Designing a minibinder for a xanthine dehydrogenase accessory factor

Our target is the xanthine dehydrogenase accessory factor from Rhodobacterales.

The target sequence is: MSLDLAALTRAVAQHLRLVRVLVLKHAGSVPRETGTSMLVTTNGLEGTIGGGRLEDEAIRAARALLAEDAAPRLQTYPLGPRLGQCCGGSVTLLYEVFTAQNLPSALPYARPIDPAAPPPAQLTPLPDGTPRIEAGWIIEGPPPQNRPLWLFGAGHVGRAIVSILAPLNDRQITWVDTSADRFPDTPANVTPLIAADPARVVPYAPAHADHLIMTYSHDFDFALCHALLSHGFHSAGLIGSDTKWIRFQRRLATLGHSDAQIQRITCPIGDPALGKPPQAIAIGVVYALLKGKELQSQ

The starting binder is: MSEEQRRREAMYFQRMLEVAHQINRLARAKGLKAVDVGVDPDDDDDEDLEEEYEKVMAELLEELKEIESGKSKGPPRIIKIFLRR

This is the structural model for those sequences.
């Protein structure tokens, strides 16, 4: 896990002052990996470090630091019966107070945790963006980026998909629809792209991008499928019924696309057994997309 | 249009969009509103596509610079990118 700078910045803007609790290292059986964090305010909590008595103690310790102008604090916790753990081991937590004055502006973010430590000669982030400690300093890098995603349609299903995908912060999302008023407020890794004719923007997508199609118009959806098959893409998914897809395949074949080309578009995508509410559809689609990124080649 | 010219247009578009992504990431990190990107289908007015793209890119880079320095109060809405027929 790596630092979610947008979430930290938003939380500081809302609460003015908070403590970030970061898992730096652990041994034995623990619920969360290194880089997991939570944001603790006087009356609230965002995120988790795994729950249980360790988290309860960390929340209490963080709130005590809110009452003081405390420097960063490292605390190592033995894991055993006192913390409700069956196995030995330890975890180290870093407590940091954040306000508007000490927010980083960008990743990677390097800072001393030992105030007397001079900067090391080299401190580069790990490739996965998780915390790296060296010589009393810590660096957190940007997370690795997955393939860009072009998502066509800002209706209820598209919004539900973005609400699940965007917080992962592991890819850039270009979100296409026909007018500005169709978009809600968007997260940092989502860029709305307004095009009166969405298919016209397909040639401008990176050749290695993933695509999801779920516009409000079957005609737009068909034009997008046709445009994608005429241009390069890594993967493409169409939201729709088997009946819709059978009709589209027939029409695409009459336009000269081979069966092999047409089958590069996945439809249906997701799991209809999950139900019809937009959130249920989105869960199935996101699962398929995330699973596909691990299984797909070029 | 030739295949080579189409590829160059796509490259320019992708470059402009990448700067728009950076503007949005930085604006959100500073608690400002995100920008939308609009494509303008004005297909006939300008003959020099590279000149138009350089003009738009200069505007995008200036906005990014102002956000980085803390001088911007946030981009309000829509950055227009030209798109040929």
């Amino acid at each position: 896990m790596s630092l979610d700078l947008a979430a930290l910045t938003r939380a500081v803007a809302q609460h003015l002052r908070l403590v970030r609790v970061l898992v730096l290292k652990h041994a034995g059986s623990v619920p969360r990996e290194t880089g997991t964090s939570m944001l603790v305010t006087t009356n609230g909590l965002e995120g988790t470090i795994g729950g249980g008595r360790l988290e309860d103690e960390a929340i209490r310790a963080a709130r005590a630091l809110l009452a003081e102008d405390a420097a960063p604090r490292l605390q190592t916790y033995p894991l055993g019966p006192r913390l409700g753990q069956c196995c030995g081991g330890s975890v180290t937590l870093l407590y940091e107070v954040f306000t508007a004055q000490n927010l980083p502006s960008a990743l990677p973010y390097a800072r001393p945790i030992d105030p007397a430590a001079p900067p090391p000669a080299q401190l580069t982030p790990l490739p996965d963006g998780t915390p790296r400690i060296e010589a009393g300093w810590i660096i957190e890098g940007p997370p690795p980026q997955n393939r860009p995603l072009w998502l066509f349609g800002a209706g209820h299903v598209g919004r539900a998909i973005v609400s699940i995908l965007a917080p992962l912060n592991d890819r850039q999302i270009t979100w296409v629809d026909t007018s500005a008023d169709r978009f809600p407020d968007t997260p940092a890794n989502v860029t709305p792209l307004i095009a009166a004719d969405p298919a016209r923007v397909v040639p401008y997508a990176p050749a290695h991008a993933d695509h999801l199609i779920m516009t409000y118009s079957h005609d737009f959806d068909f034009a997008l499928c046709h445009a994608l098959l005429s241009h390069g893409f890594h993967s493409a998914g169409l939201i729709g019924s088997d009946t819709k897809w059978i009709r589209f395949q027939r029409r695409l074949a009459t336009l000269g696309h081979s069966d092999a080309q047409i089958q590069r578009i996945t439809c249906p995508i997701g799991d209809p057994a999950l139900g019809k509410p937009p959130q249920a559809i989105a869960i199935g689609v996101v699962y398929a997309l995330l699973k596909g990124k691990e299984l797909q080649s070029q | 249009m030739s295949e080579e010219q189409r590829r160059r247009e796509a490259m320019y578009f992708q470059r402009m969009l990448e700067v728009a992504h950076q503007i949005n990431r930085l604006a959100r990190a500073k608690g400002l509103k995100a920008v939308d990107v609009g494509v303008d289908p004005d297909d006939d007015d300008d003959e020099d596509l590279e000149e138009e793209y350089e003009k738009v890119m200069a505007e995008l880079l200036e906005e990014l610079k102002e956000i980085e320095s803390g001088k911007s109060k946030g981009p309000p809405r829509i950055i227009k990118i030209f798109l040929r027929r």

Every structure and effect we discuss comes from computation, and none has been measured in an experiment.

We begin with Gln14Tyr, in the binder's first helix, and computed binding goes down sharply. The glutamine hydrogen-bonds to the backbone of target Tyr204 and rests against target Pro206. Tyrosine keeps the proline contact but loses the hydrogen bond, probably because a stiff ring cannot put a polar group where the flexible amide does. The starting design remains the running best.

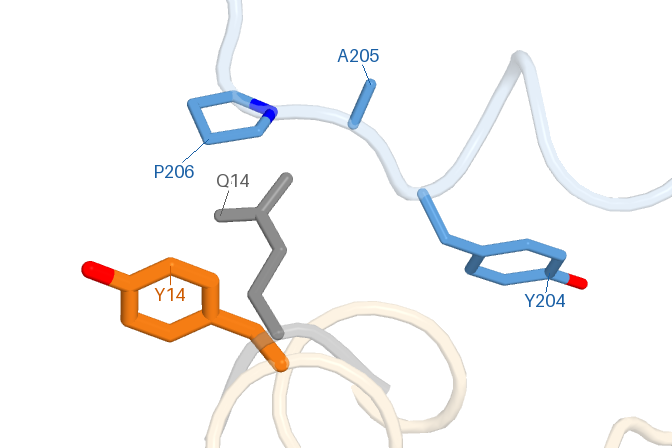
Gln14Tyr beside target Tyr204, Ala205 and Pro206, with the old side chain in gray, the new one in orange and target residues in blue. Each close-up shows one of several predicted models, with close polar atoms joined by dashes; the text follows the consensus of the predictions, so the two can differ.

The next candidate combines Ala10Ser and Gln14Ala in the same helix. Computed binding goes down. Binder Ala10 sits against target Tyr204, whereas serine only grazes it and target Pro203, and alanine at 14 makes no lasting contact. Either replacement could be responsible, though this is again a loss without the glutamine's hydrogen bond.

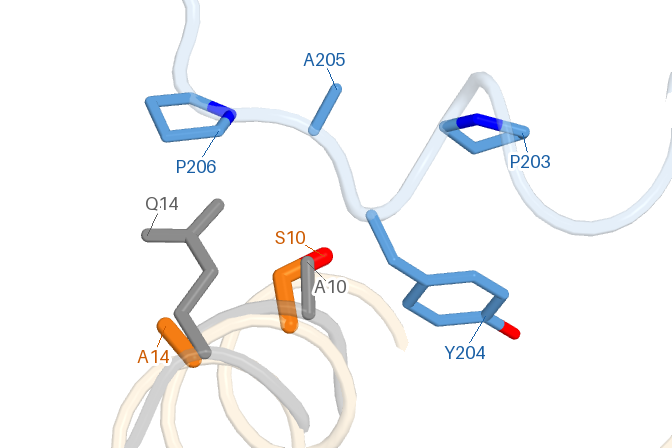
Ala10Ser and Gln14Ala near target Pro203, Tyr204, Ala205 and Pro206.

With Phe13Tyr and Val39Lys together, computed binding goes down steeply, and no reliable complex is predicted. In the running best, binder Phe13 lies against target Leu193 and Tyr204. Binder Val39, in the first strand, pairs its backbone with target Ile194 and touches target Ala195 and Val201. Both replacements bring polar groups into largely nonpolar surroundings, a plausible cost that we cannot divide between them.

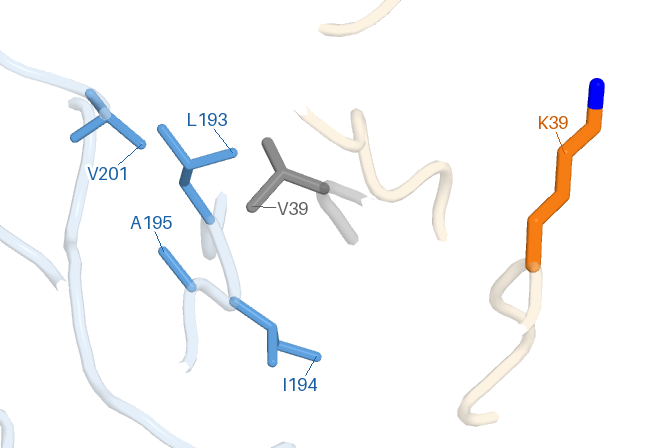
Val39Lys, laid onto the earlier design's pose, with target Leu193, Ile194, Ala195 and Val201.

Now take Leu83Pro, in the binder's second strand. Here computed binding goes down. Leucine leans on target Arg200 and Tyr204, while proline holds no steady contact, and binder Val39 also loses touch with target Val201. Proline is short and lacks a backbone NH, so it likely both leaves a gap and disturbs the strand.

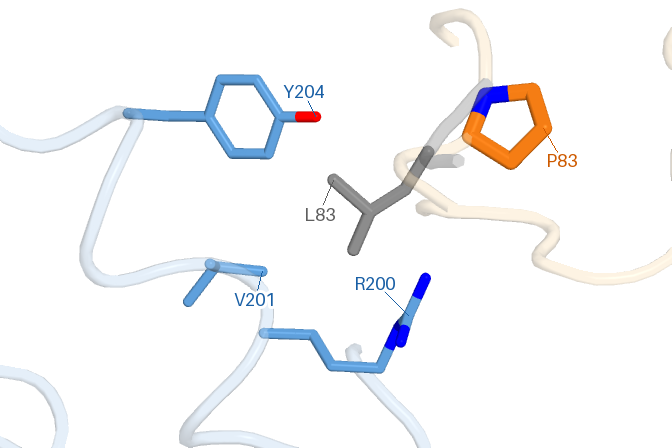
Leu83Pro facing target Arg200, Val201 and Tyr204.

Val37Asp, in the first strand, sends computed binding far down, leaving no dependable pose. Binder Val37 makes backbone hydrogen bonds with target Pro192 and Ile194 and lays its side chain on target Leu193. Aspartate is a poor strand former and is costly to bury, so it may undermine both the pairing and the packing.

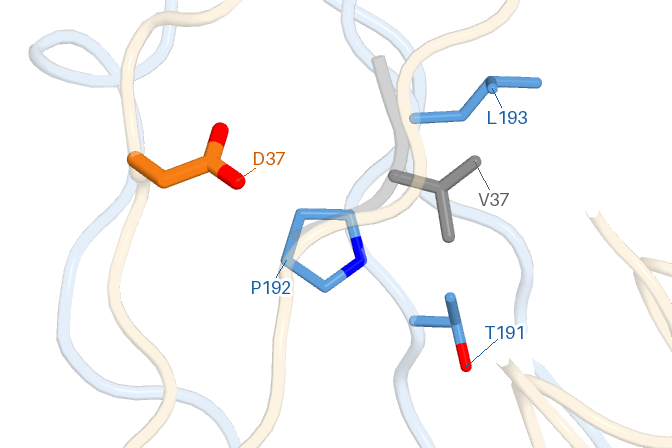
Val37Asp, laid onto the earlier design's pose, with target Thr191, Pro192 and Leu193.

Back in the first helix we try Asn24His, and computed binding goes up. Asparagine hydrogen-bonds to target Thr191. Histidine gives that up and instead bonds to target Thr186 and the backbone of target Pro187 and Val190, while resting on target Ala188. Its ring can both donate and accept hydrogen bonds, which seems to suit the exposed backbone of this loop. Elsewhere, binder Ala29 settles against target Thr9, and binder Leu83 against target Val201. This candidate becomes the running best, and His24 is carried forward.

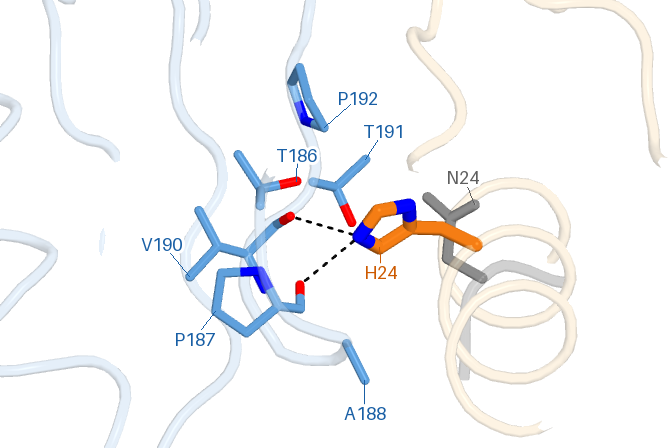
Asn24His among target Thr186, Pro187, Ala188, Val190, Thr191 and Pro192.

On that background come Ala34Glu, in a binder loop, and Glu68Asp, in the second helix. Computed binding goes down a long way, and the complex can no longer be placed with confidence. Neither original residue has a steady contact with the target, so the contacts do not explain this result.

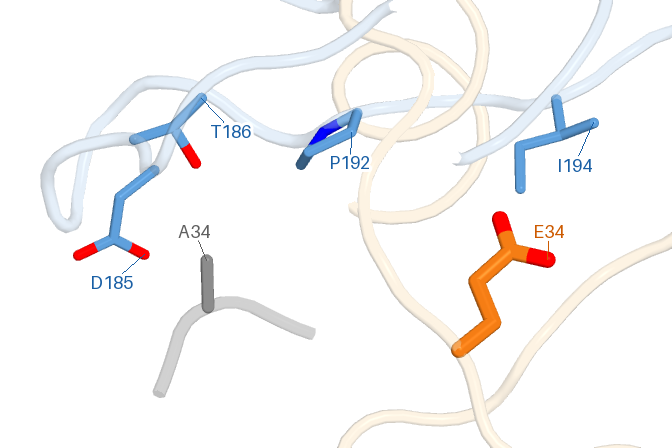
Ala34Glu, laid onto the earlier design's pose, with target Asp185, Thr186, Pro192 and Ile194.

For Pro41Glu with Leu83Ile, one in each binder strand, computed binding goes up. Proline merely rests against target Arg200, whereas glutamate forms a salt bridge with it. Isoleucine keeps leucine's contacts with target Arg200 and Tyr204, though not with target Val201. Farther off, binder Phe13 reaches target Trp150, and binder His21 gains a hydrogen bond to target Gln172. The charge pair is an appealing explanation, but isoleucine also suits a strand, and neither replacement is tested alone. Both join His24 in the new running best.

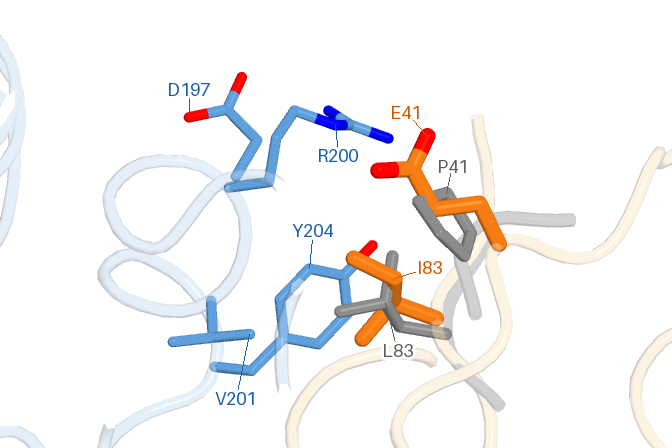
Leu83Ile and Pro41Glu near target Asp197, Arg200, Val201 and Tyr204.

Next are Ser2Thr and Ala34Gln, both in binder loops, and computed binding stays about level. Position 2 makes no steady contact either way. Alanine at 34 now just brushes target Asp185 and Thr186; glutamine lies against both and hydrogen-bonds to Thr186 and the backbone of target Pro184. Meanwhile, binder Arg28 loses its salt bridge to target Asp185, so gain and loss may cancel. We keep the running best.

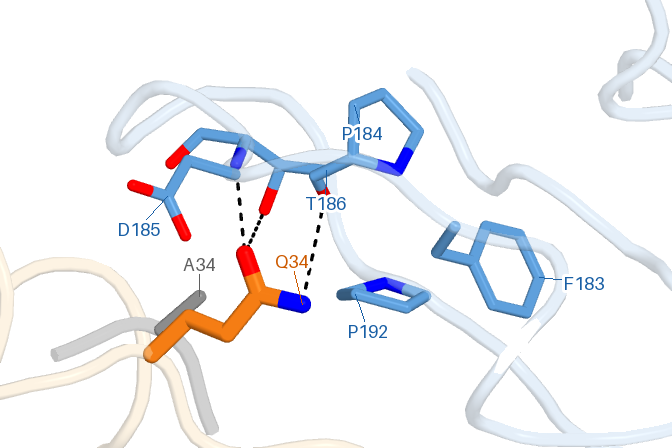
Ala34Gln beside target Phe183, Pro184, Asp185, Thr186 and Pro192.

Pair Glu9Ile with His21Tyr in the first helix, and computed binding goes down heavily, with no trustworthy pose. In the running best, binder Glu9 hardly reaches target Tyr204, but binder His21 fits against target Gln172 and Thr191 and hydrogen-bonds to both. That makes the larger tyrosine the likelier culprit, although isoleucine, which is less at home in a helix, may contribute.

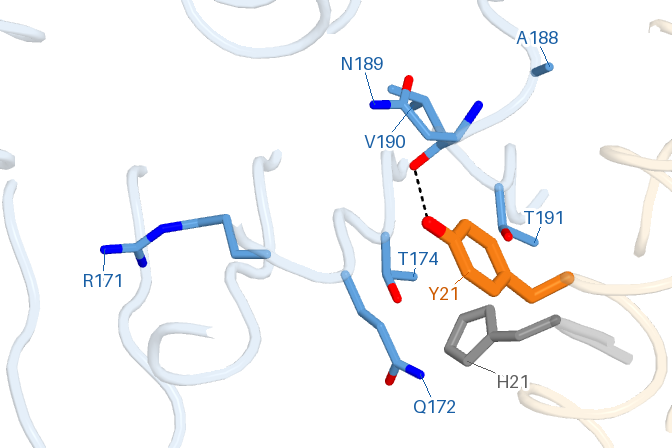
His21Tyr with target Arg171, Gln172, Thr174, Ala188, Asn189, Val190 and Thr191.

Farther along that helix, His24Met and Arg28Ile take computed binding down by a wide margin. Methionine touches target Pro192 but makes none of histidine's hydrogen bonds. Binder Arg28, despite lying near the like-charged target Arg10, forms a salt bridge with target Asp185, bonds to the backbone of target Thr186 and rests on target Ala188. Isoleucine only skims that loop. Binder Arg25 also loses its bond to target Gln172. Together, these nonpolar side chains appear to leave a polar surface without partners.

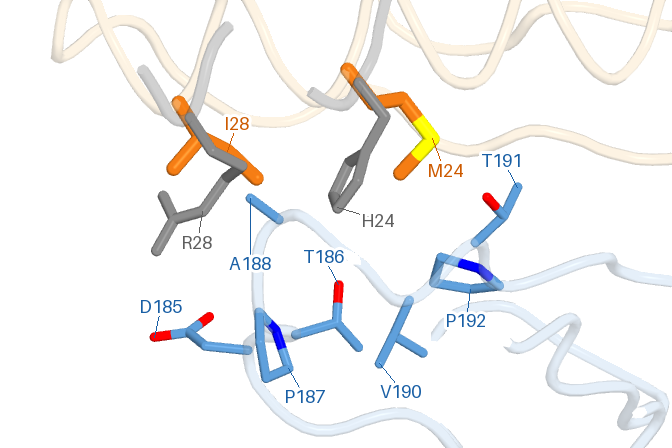
His24Met and Arg28Ile along target Asp185 to Ala188 and Val190 to Pro192.

Another candidate in this helix carries Glu9Val and Arg28His. Computed binding goes down. Valine sits more closely on target Tyr204 than glutamate does. Histidine keeps the bond to the backbone of target Thr186 and lies on target Pro187 and Ala188, but the salt bridge to target Asp185 is gone. So are the hydrogen bonds from binder His21 to target Gln172 and from the backbone of binder Arg84 to target Arg200. Arginine's reach and charge may matter, yet the same bridge disappears in the Ser2Thr and Ala34Gln candidate at no net cost, so it may not be the whole story.

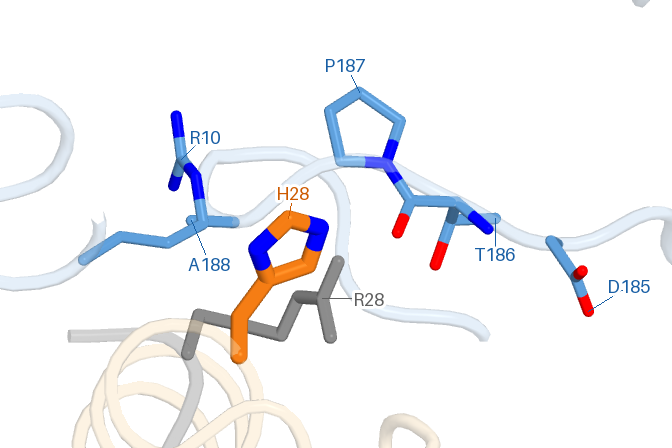
Arg28His near target Arg10, Asp185, Thr186, Pro187 and Ala188.

Ala34Gln returns, this time with Gly38Gln in the first strand, and computed binding barely moves. Glutamine at 34 again hydrogen-bonds to target Thr186, and glutamine at 38 covers target Ile194, which glycine scarcely meets. However, binder Ile78 loses its own contact with that isoleucine, and binder Phe13 leaves target Trp150. The candidate seems mostly to trade contacts, and we do not adopt it.

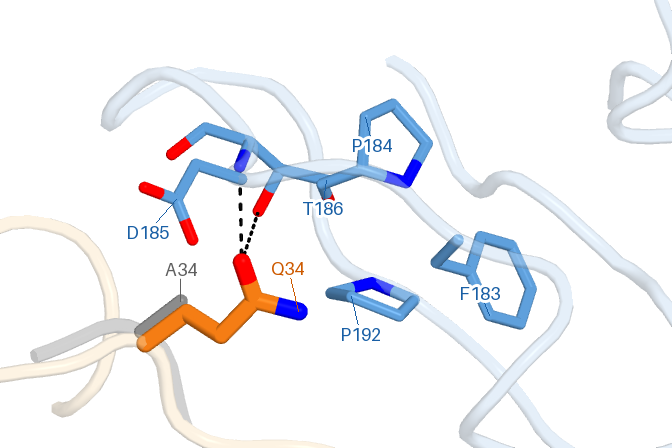
Ala34Gln with target Phe183, Pro184, Asp185, Thr186 and Pro192.

What about Glu9Ala with Gly38Glu? Computed binding is essentially unchanged. Alanine, like the glutamate it replaces, only grazes target Tyr204, suggesting that the binder needs no charge at 9. Glutamate at 38 lies on target Ile194, and once more binder Ile78 loses that contact, as though the two positions compete for one surface. The running best stands.

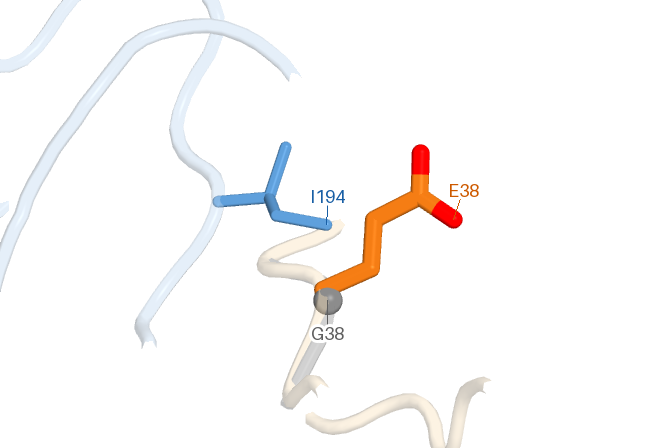
Gly38Glu next to target Ile194.

With Ala34Asp in the loop and Asp36His in the first strand, computed binding holds about steady. Aspartate at 34 has no lasting contact. Histidine at 36 keeps the original contacts with target Pro192 and Ile194 and extends to target Ala180 and Phe183, without a net benefit. Since an acid at 34 is tolerated here, charge alone is an unconvincing reason for the earlier drop with Ala34Glu and Glu68Asp. Neither replacement is kept.

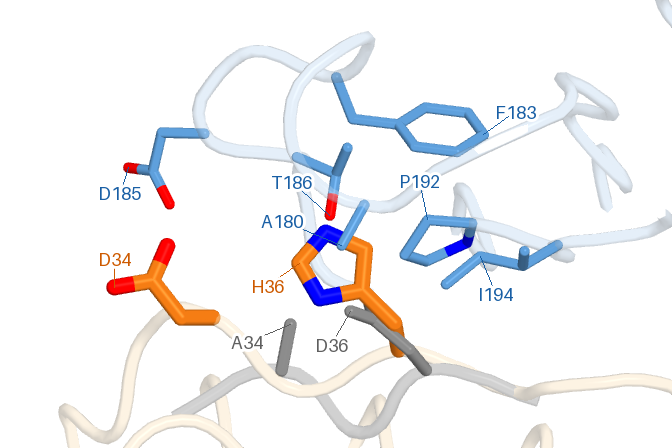
Asp36His and Ala34Asp near target Ala180, Phe183, Asp185, Thr186, Pro192 and Ile194.

The best design overall therefore carries Asn24His, Pro41Glu and Leu83Ile. Its computed binding is far above that of the start, and its interface is predicted with confidence.

Its sequence is: MSEEQRRREAMYFQRMLEVAHQIHRLARAKGLKAVDVGVDEDDDDDEDLEEEYEKVMAELLEELKEIESGKSKGPPRIIKIFIRR

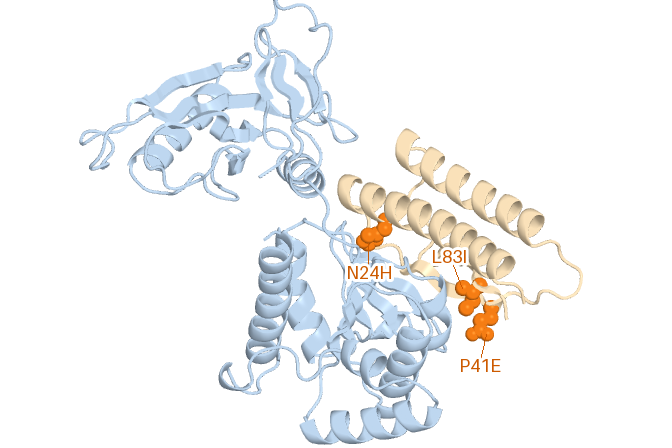
The whole final complex, with the target in pale blue, the binder in pale orange and the side chains that differ from the start as orange spheres.

So what does this target want? The predictions favor a binder strand that pairs with the target backbone at Pro192 and Ile194, with nonpolar, strand-friendly valines at 37 and 39 over target Leu193. Alongside it, they favor keeping binder Phe13 and Leu17 against target Trp150, and a bulky aliphatic side chain at 83 against target Arg200 and Tyr204. A glutamate at binder position 41 to meet that arginine is favored too, at least together with Ile83.

Along the binder helix, the predictions favor well-placed polar groups: Gln14 for the backbone of target Tyr204, His21 for target Gln172 and Thr191, and His24 and Arg28 for the target loop from Asp185 to Ala188. His24 is the only improvement shown on its own. Extra contacts from binder positions 34, 36 and 38 bring no computed gain in the combinations tried. The clearest things to avoid are tyrosine at 14, aspartate at 37 and proline at 83. On the weaker evidence of paired replacements, the predictions also discourage polar additions at 13 and 39, a larger ring at 21, and nonpolar side chains at 24 and 28.